Substitutions in a minibinder against a Phaeodactylibacter nucleotidyltransferase domain protein

The binder covered a largely helical surface, bordered by a loop and a short strand, on a nucleotidyltransferase domain-containing protein from Phaeodactylibacter sp. Aromatic and aliphatic side chains lay there among charged ones.

Target sequence: MVTQQTAIKTAKEFVTAIRAKGFNLNKAIVFGSFVRDEQRQWSDIDLALVADEFIGVGYFDSRFFIDIKISDKKYTPIETHTFPTEYFETGDPFIEEIKKTGIEL

Starting binder sequence: DEEIRKKGLKEILNILKKKLKKLSSSETAEKLEKIIDSFIELIDSDDEDDEEFEKLLEELEEIEEKSDDEKVEAIIDALIELIREFMRR

Modelled complex:
């Protein structure tokens, strides 16, 4: 079972591991059903990751953290959403929702 | 850009292969490496036949069902997601 408290803890551990490798995440934000307390038993953990090195192409951006994501099965429910820092500062409605409803880690 | 997208996917797949080699030299690891190689070849194919991708997914699901190694299962889960995401393009 994945609860909101467990989801946030797991996401924090994941982000901490990314930063421990020396990768500069400007922001990491948990959002979606877990934040709104709408979670189901096997809901994904939606995690926005913001960095200067990201180009906004998921396959490309994932190469910076996929080794960590596969290092432990507890990270399997994490669904990553990557944003270049500059793009994250735009008025895109999806980004606005993340900023409005998310929990920054 | 589709070229950047394919390049990124191949880089991810090579990272998974490297991790598999560190975890195990077992028959399971060899099967998973062959599946990764097949997926890489399909990425470059002009033939967008979903049947070949679904065959890879079936093999992955069978291996995961029989697996008792959580690290191997995490790699299988990542592969399944990558294949399904690529099929939706």
């Amino acid at each position: 079972m994945v609860t909101q408290q467990t989801a946030i803890k797991t996401a924090k551990e994941f982000v901490t591991a990314i930063r421990a490798k020396g990768f500069n995440l400007n922001k990491a934000i948990v959002f979606g059903s877990f934040v709104r307390d709408e979670q189901r038993q096997w809901s994904d953990i939606d995690l926005a990751l913001v960095a200067d090195e990201f180009i906004g192409v998921g396959y490309f951006d994932s190469r910076f953290f996929i080794d960590i994501k596969i290092s432990d099965k507890k990270y399997t429910p994490i669904e990553t959403h990557t944003f270049p820092t500059e793009y994250f500062e735009t008025g895109d409605p999806f980004i606005e929702e993340i900023k409005k409803t998310g929990i920054e880690l | 850009d589709e070229e950047i997208r394919k390049k990124g996917l191949k880089e991810i797949l090579n990272i998974l292969k490297k991790k598999l080699k560190k975890l195990s030299s077992s028959e399971t690891a060899e099967k998973l490496e062959k599946i990764i190689d097949s997926f890489i070849e399909l990425i470059d194919s002009d033939d967008e036949d979903d049947e070949e991708f679904e065959k890879l997914l079936e093999e992955l699901e069978e291996i995961e069902e029989k697996s008792d190694d959580e690290k191997v299962e995490a790699i299988i889960d990542a592969l399944i997601e990558l294949i399904r995401e690529f099929m939706r393009r």

The 89-residue binder used helices 1 and 4 to cover target Y59, I66 and I70, and formed salt bridges with target R63 and K73. All structures and outcomes here were computed rather than measured, and real binding may differ. Each mutant was made from, and compared with, the baseline, meaning the best design so far. Substitutions were carried forward only where stated.

L9F, I15L and K19L altered helix 1, where L9 touched target Y59, I15 target R63 and I66, and K19 target I70. Predicted binding fell far short of the baseline. No reliable complex emerged, leaving the cause unclear.

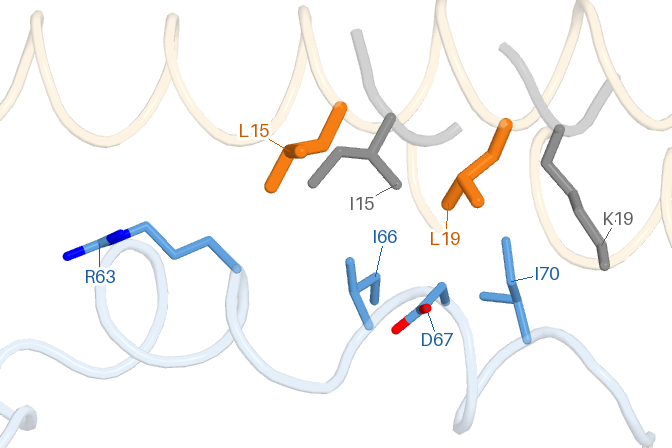
I15L and K19L near target R63, I66 and I70, with old side chains gray, new ones orange and target residues blue. The close-ups each come from a single predicted structure, whose polar contacts are dashed; the text goes by what most predictions agree on, which may be fewer bonds.

R5Y, L16M and E81R replaced residues that met target Y59, I70 and, marginally, K69, respectively. Predicted affinity was essentially unchanged. Binder Y5 and M16 kept those partners, while R81 formed salt bridges with target D44 and E79. Exposed charge pairs may have barely repaid the cost of shedding water.

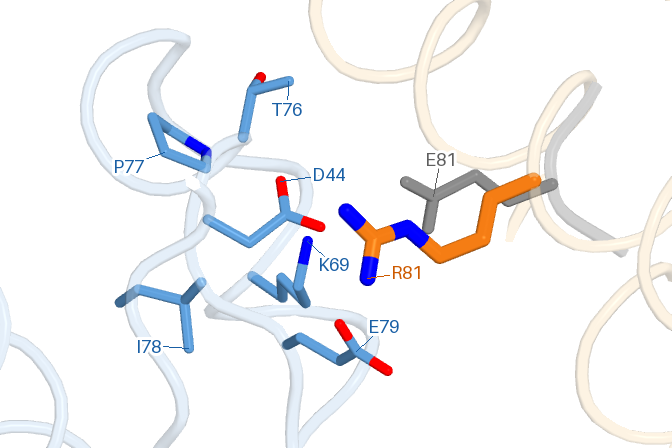
E81R near target D44, K69 and E79.

R5I, K19V, E70M and A74W changed residues lying against target Y59, I70, K73 and I70, respectively. Modelled binding was far lower, and the binder could not be placed with confidence. Tryptophan may have overfilled the alanine's space, although its effect was not isolated.

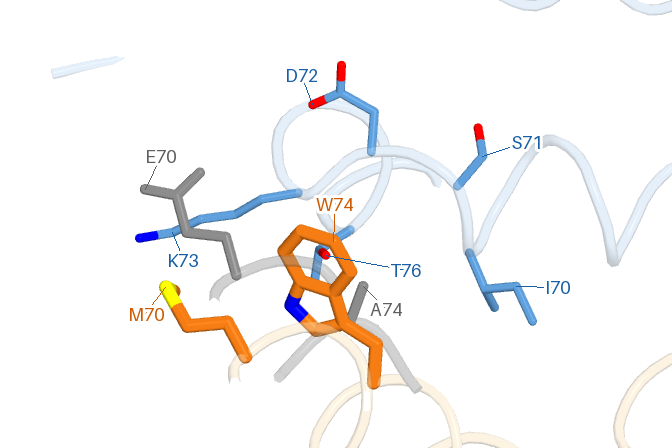
A74W and E70M near target I70, K73 and T76.

L9Y and E70D enlarged a side chain touching target Y59 and shortened one touching target K73. This mutant was expected to bind less well than the baseline. Its position on the target was too uncertain to suggest why.

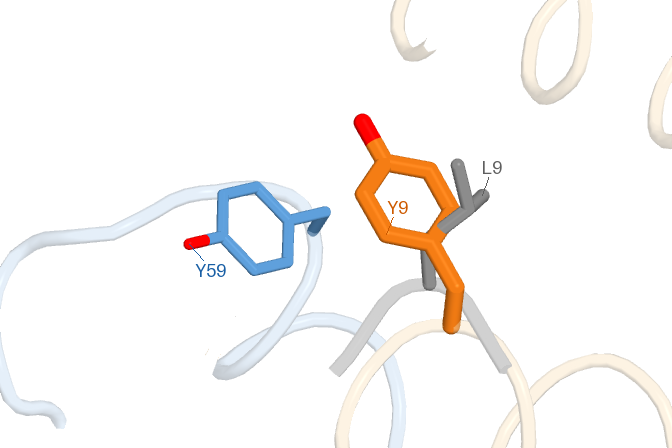
L9Y beside target Y59.

R5Q and F86Y replaced an arginine resting on target Y59 and a phenylalanine whose backbone hydrogen-bonded to it. In predicted binding, the mutant far outperformed the baseline, and both substitutions were kept. Binder Q5 hydrogen-bonded to target Y59 and reached target I55 and V57, while binder Y86 lay against that tyrosine and E85 bonded to its backbone. A closer fit here probably outweighed the lost salt bridge between binder E11 and target R63.

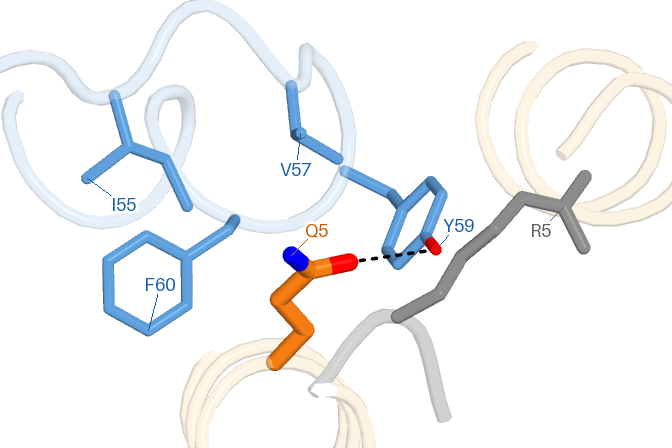
R5Q among target I55, V57, Y59 and F60.

I12E and A78V changed an isoleucine contacting target F60, S62, R63 and I66, and an alanine grazing target I66 and I70. Computed affinity was greatly reduced, with no dependable bound structure. Burying a charge, crowding the alanine's site, or both could have been responsible.

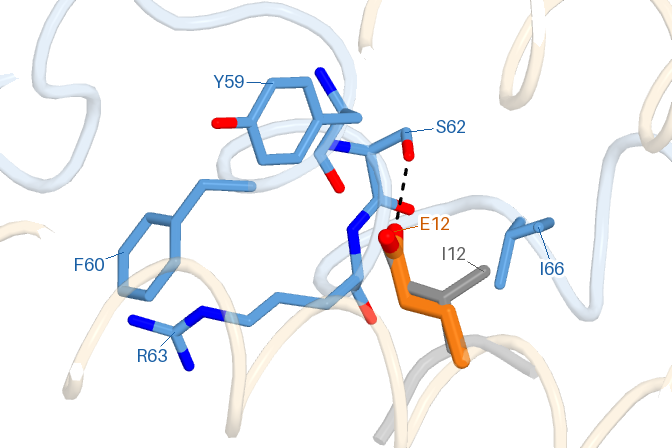
I12E among target F60, S62, R63 and I66.

I12M made the same isoleucine longer and unbranched, while E73D shortened the acid paired with target K73. Predicted binding was much lower. No trustworthy complex was available to separate poorer hydrophobic fit from a weakened salt bridge.

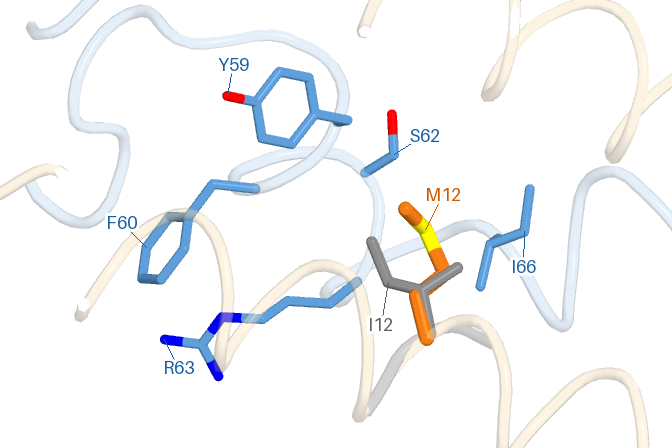
I12M among target F60, S62, R63 and I66.

E11M and A74N replaced a glutamate skimming target R63 and an alanine against target I70. The binder bearing them was predicted to hold far less well than the baseline. Its M11 reached target F60 and its N74 hydrogen-bonded to the backbone of target I70, but Q5 lost its contact with target I55 and its bond to target Y59. The new contacts may have shifted the binder off its better seat.

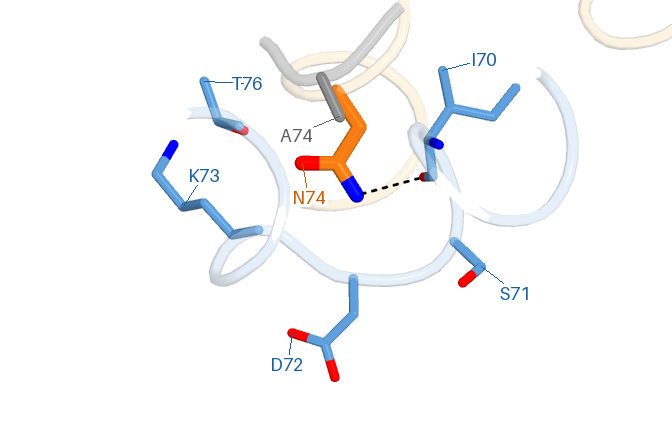
A74N near target I70, S71 and K73.

L9V, E70D, E81P and E85R came together. Binder L9 had touched target Y59, E70 target K73, and E81 target E79 faintly, while E85 had bonded to the backbone of target Y59. Modelled binding greatly underperformed the baseline. Binder D70 and E11 gained salt bridges, but R85 lacked the backbone bond and Q5 left target I55 and V57. Proline may also have disrupted helix 4.

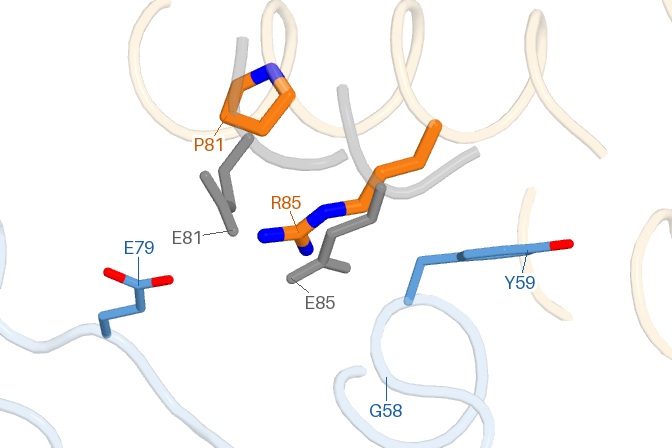
E85R and E81P near target G58, Y59 and E79.

Q5L and L16Y replaced the glutamine contacting target I55, V57 and Y59 and a leucine on target I70. Predicted affinity dropped sharply, and no bound arrangement was convincing. Leucine could not supply the amide's hydrogen bond, and tyrosine may have been too bulky.

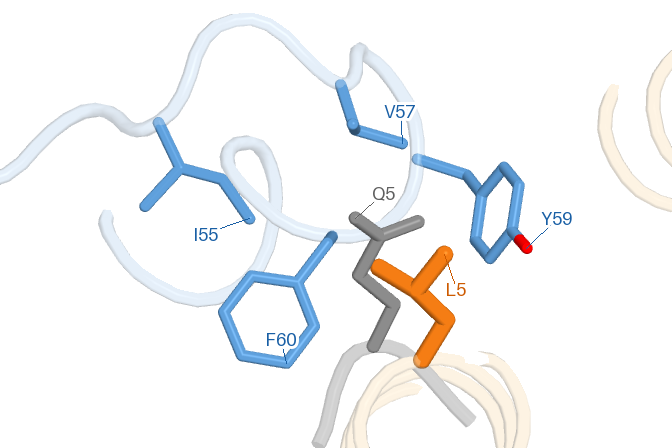
Q5L among target I55, V57, Y59 and F60.

I4M, L9P, K19V and E85Q altered contacts with target F60, Y59, I70 and the G58–Y59 pair, respectively. Computed binding was far lower, without a well-defined complex. Proline, which lacks the backbone hydrogen-bond donor that helices use, was a plausible cause within helix 1.

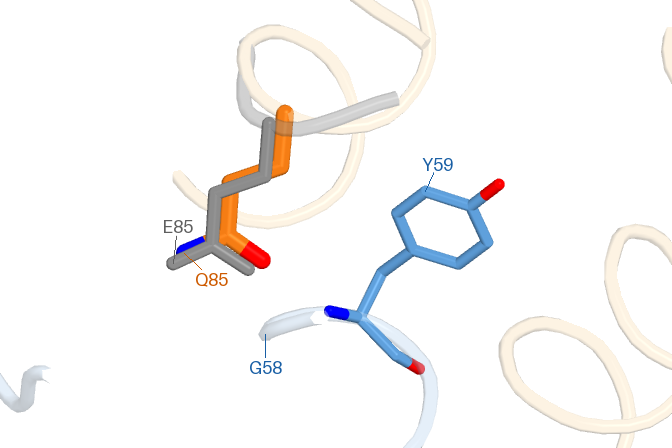
E85Q beside target G58 and Y59.

D77S and E85M removed two helix 4 acids, one against target T76 and the other against target G58 and Y59. The mutant was expected to bind better than the baseline, and replaced it. Both new residues kept those neighbors, and binder E81 paired with target K69. Binder positions 5 and 85 lost their hydrogen bonds to target Y59, so nonpolar contact and less buried charge may have compensated.

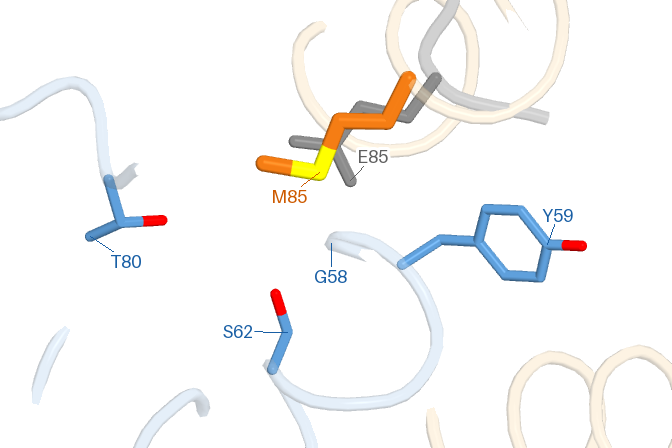
E85M near target G58, Y59, S62 and T80.

I4E, I12T, I15Y and K19E remodelled helix 1. Binder I4 had touched target F60, I12 target S62, R63 and I66, and K19 target I70, while I15 no longer had a stable partner. Predicted binding surpassed the baseline, and all four were retained. Binder T12 touched only target I66, Y15 covered target I66 and D67, and the glutamates kept their predecessors' partners. Binder K71 also bonded to the backbone of target I70. Compact, branched threonine may have preserved the fit while tyrosine extended it.

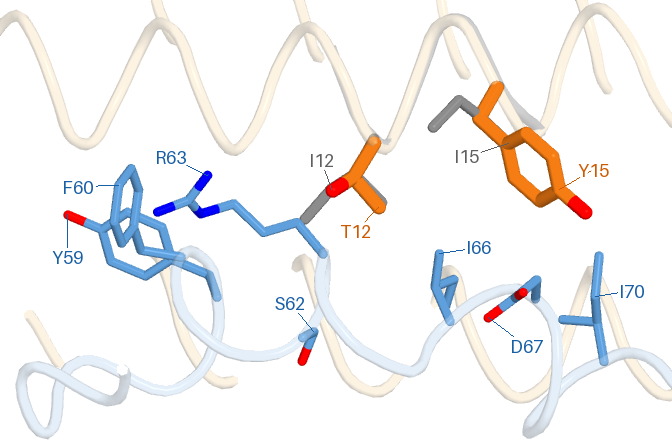
I12T and I15Y near target R63, I66, D67 and I70.

D37N in helix 2 and S67T in a loop changed residues without lasting target contact. Modelled affinity was about the same. Neither replacement engaged the target, which probably explained the result.

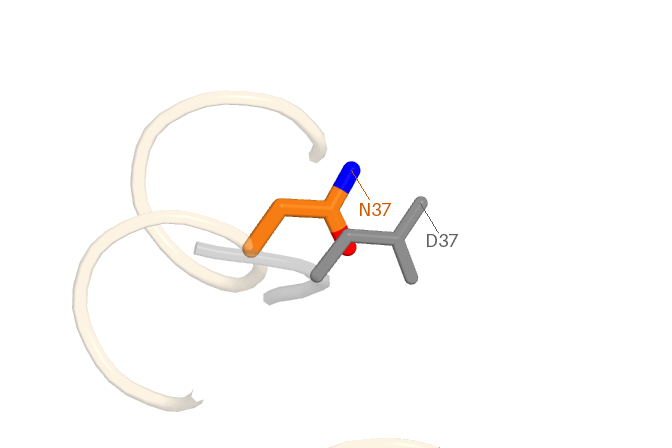
D37N, with no target residue close enough to be drawn.

E70D, E73V and E81Q changed three helix 4 acids. Binder E70 had touched target K73, E73 was by then unpaired, and E81 had bonded to target K69 and the backbone of target T80. Predicted binding was higher, making this the baseline. Binder D70 formed a salt bridge with target K73, and V73 lay against that lysine. Binder Q81 hydrogen-bonded to the backbone of target T76 and I78, and its neutral amide may have suited neighboring target E79 better than an acid.

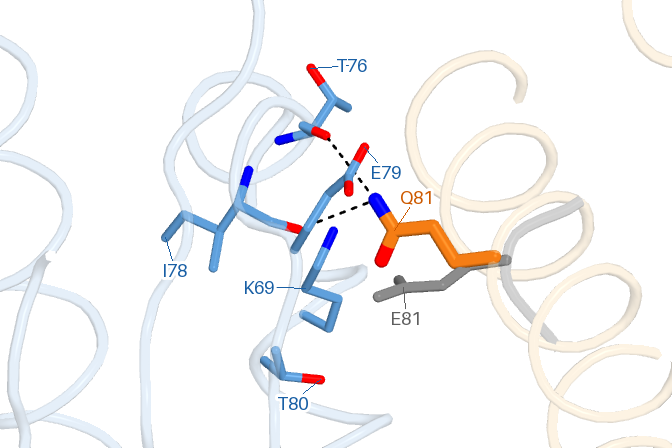
E81Q near target K69, T76, I78, E79 and T80.

Y15H, L16W and A78V altered residues at or near target I66, and L82F enlarged one on target Y59. This binder was predicted to adhere far less well than the baseline. Its placement was unresolved, but three bulkier side chains may have crowded the interface.

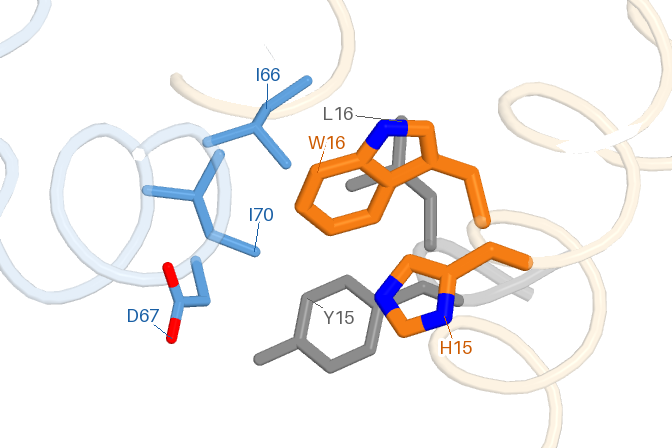
L16W and Y15H near target I66, D67 and I70.

L16I and I75V changed residues touching target I70, while L82A and M85Q changed two touching target Y59. Computed binding fell below the baseline. Binder I16 retained only target I66, and V75 and A82 scarcely reached their partners. Thinner hydrophobic contact probably outweighed a new bond from binder Q85 to the backbone of target Y59.

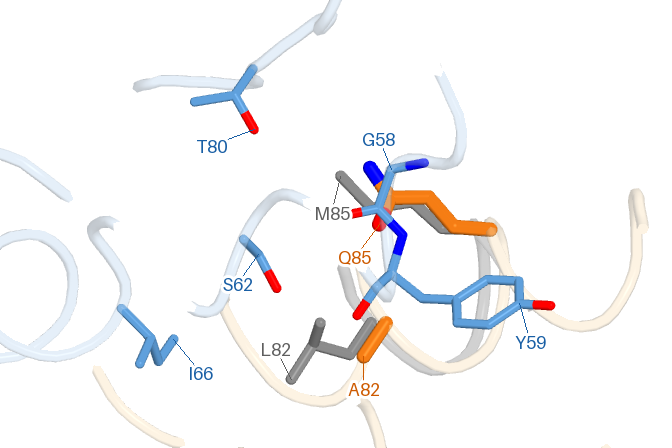
M85Q and L82A near target G58, Y59 and S62.

L9F and L82N replaced two leucines resting on target Y59. Predicted affinity remained similar. Binder F9 kept that contact, whereas N82 hydrogen-bonded to target S62 and Q81 gained a bond to target K69. These polar contacts may have offset the lost packing.

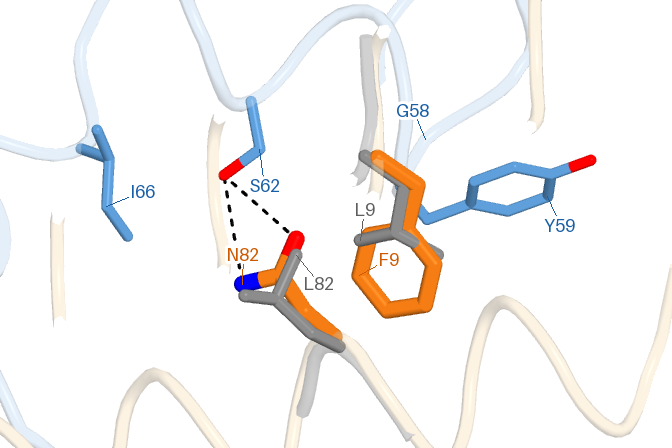
L82N and L9F near target Y59, S62 and I66.

E4R, D70N, A74L and Y86W changed residues that respectively grazed target F60, paired with target K73, and touched target I70 and Y59. Modelled binding was far lower. Binder W86 stayed on target Y59, but R4 approached the like charge of target R63, and N70 lost the salt bridge. Binder L74 gained contacts while L16, I75 and S77 each lost one, suggesting that it wedged the surfaces apart.

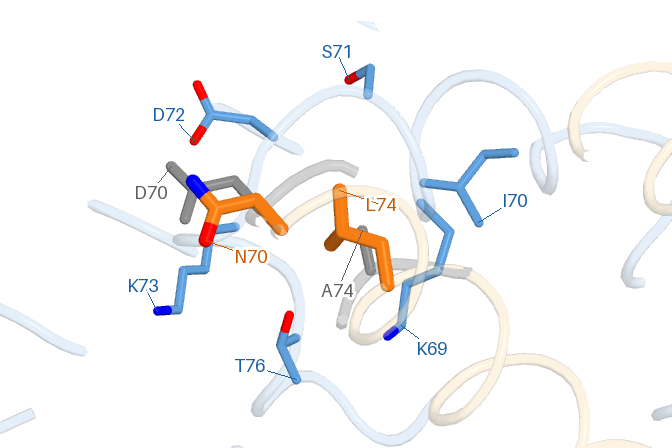
A74L and D70N near target I70, D72 and K73.

The best design carried I4E, R5Q, I12T, I15Y, K19E, E70D, E73V, D77S, E81Q, E85M and F86Y. It had a confidently modelled interface and was predicted to bind far better than the starting binder.

Final sequence: DEEEQKKGLKETLNYLKKELKKLSSSETAEKLEKIIDSFIELIDSDDEDDEEFEKLLEELEEIEEKSDDDKVVAIISALIQLIRMYMRR

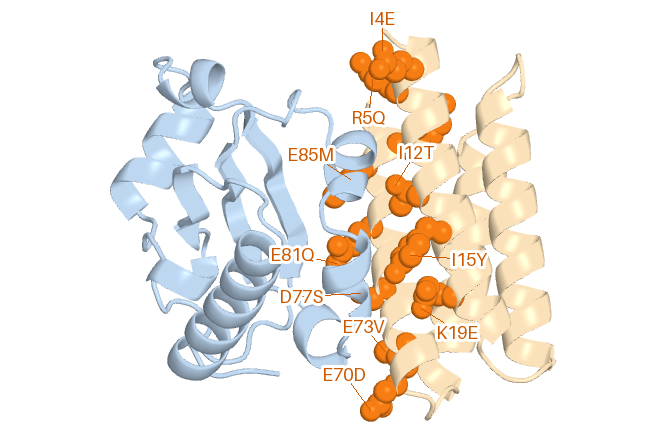
The final complex, with the target pale blue, the binder pale orange and side chains that differ from the start as orange spheres.

Because every mutant combined substitutions, preferences at single positions remained inferences. The predictions favored enclosing target Y59 with binder L9, L82, M85 and Y86, with Q5 reaching the adjacent loop. Over target I66 and I70, they favored compact T12, aromatic Y15, aliphatic L16 and I75, and small A74 on the binder. At the polar edge, they favored binder D70 and V73 around target K73, and neutral S77 and Q81 hydrogen-bonding to the target backbone. They disfavored mutants with helical prolines, larger residues at binder positions 74 or 78, aromatics at 16, glutamate or methionine at 12, or several hydrophobic contacts trimmed together.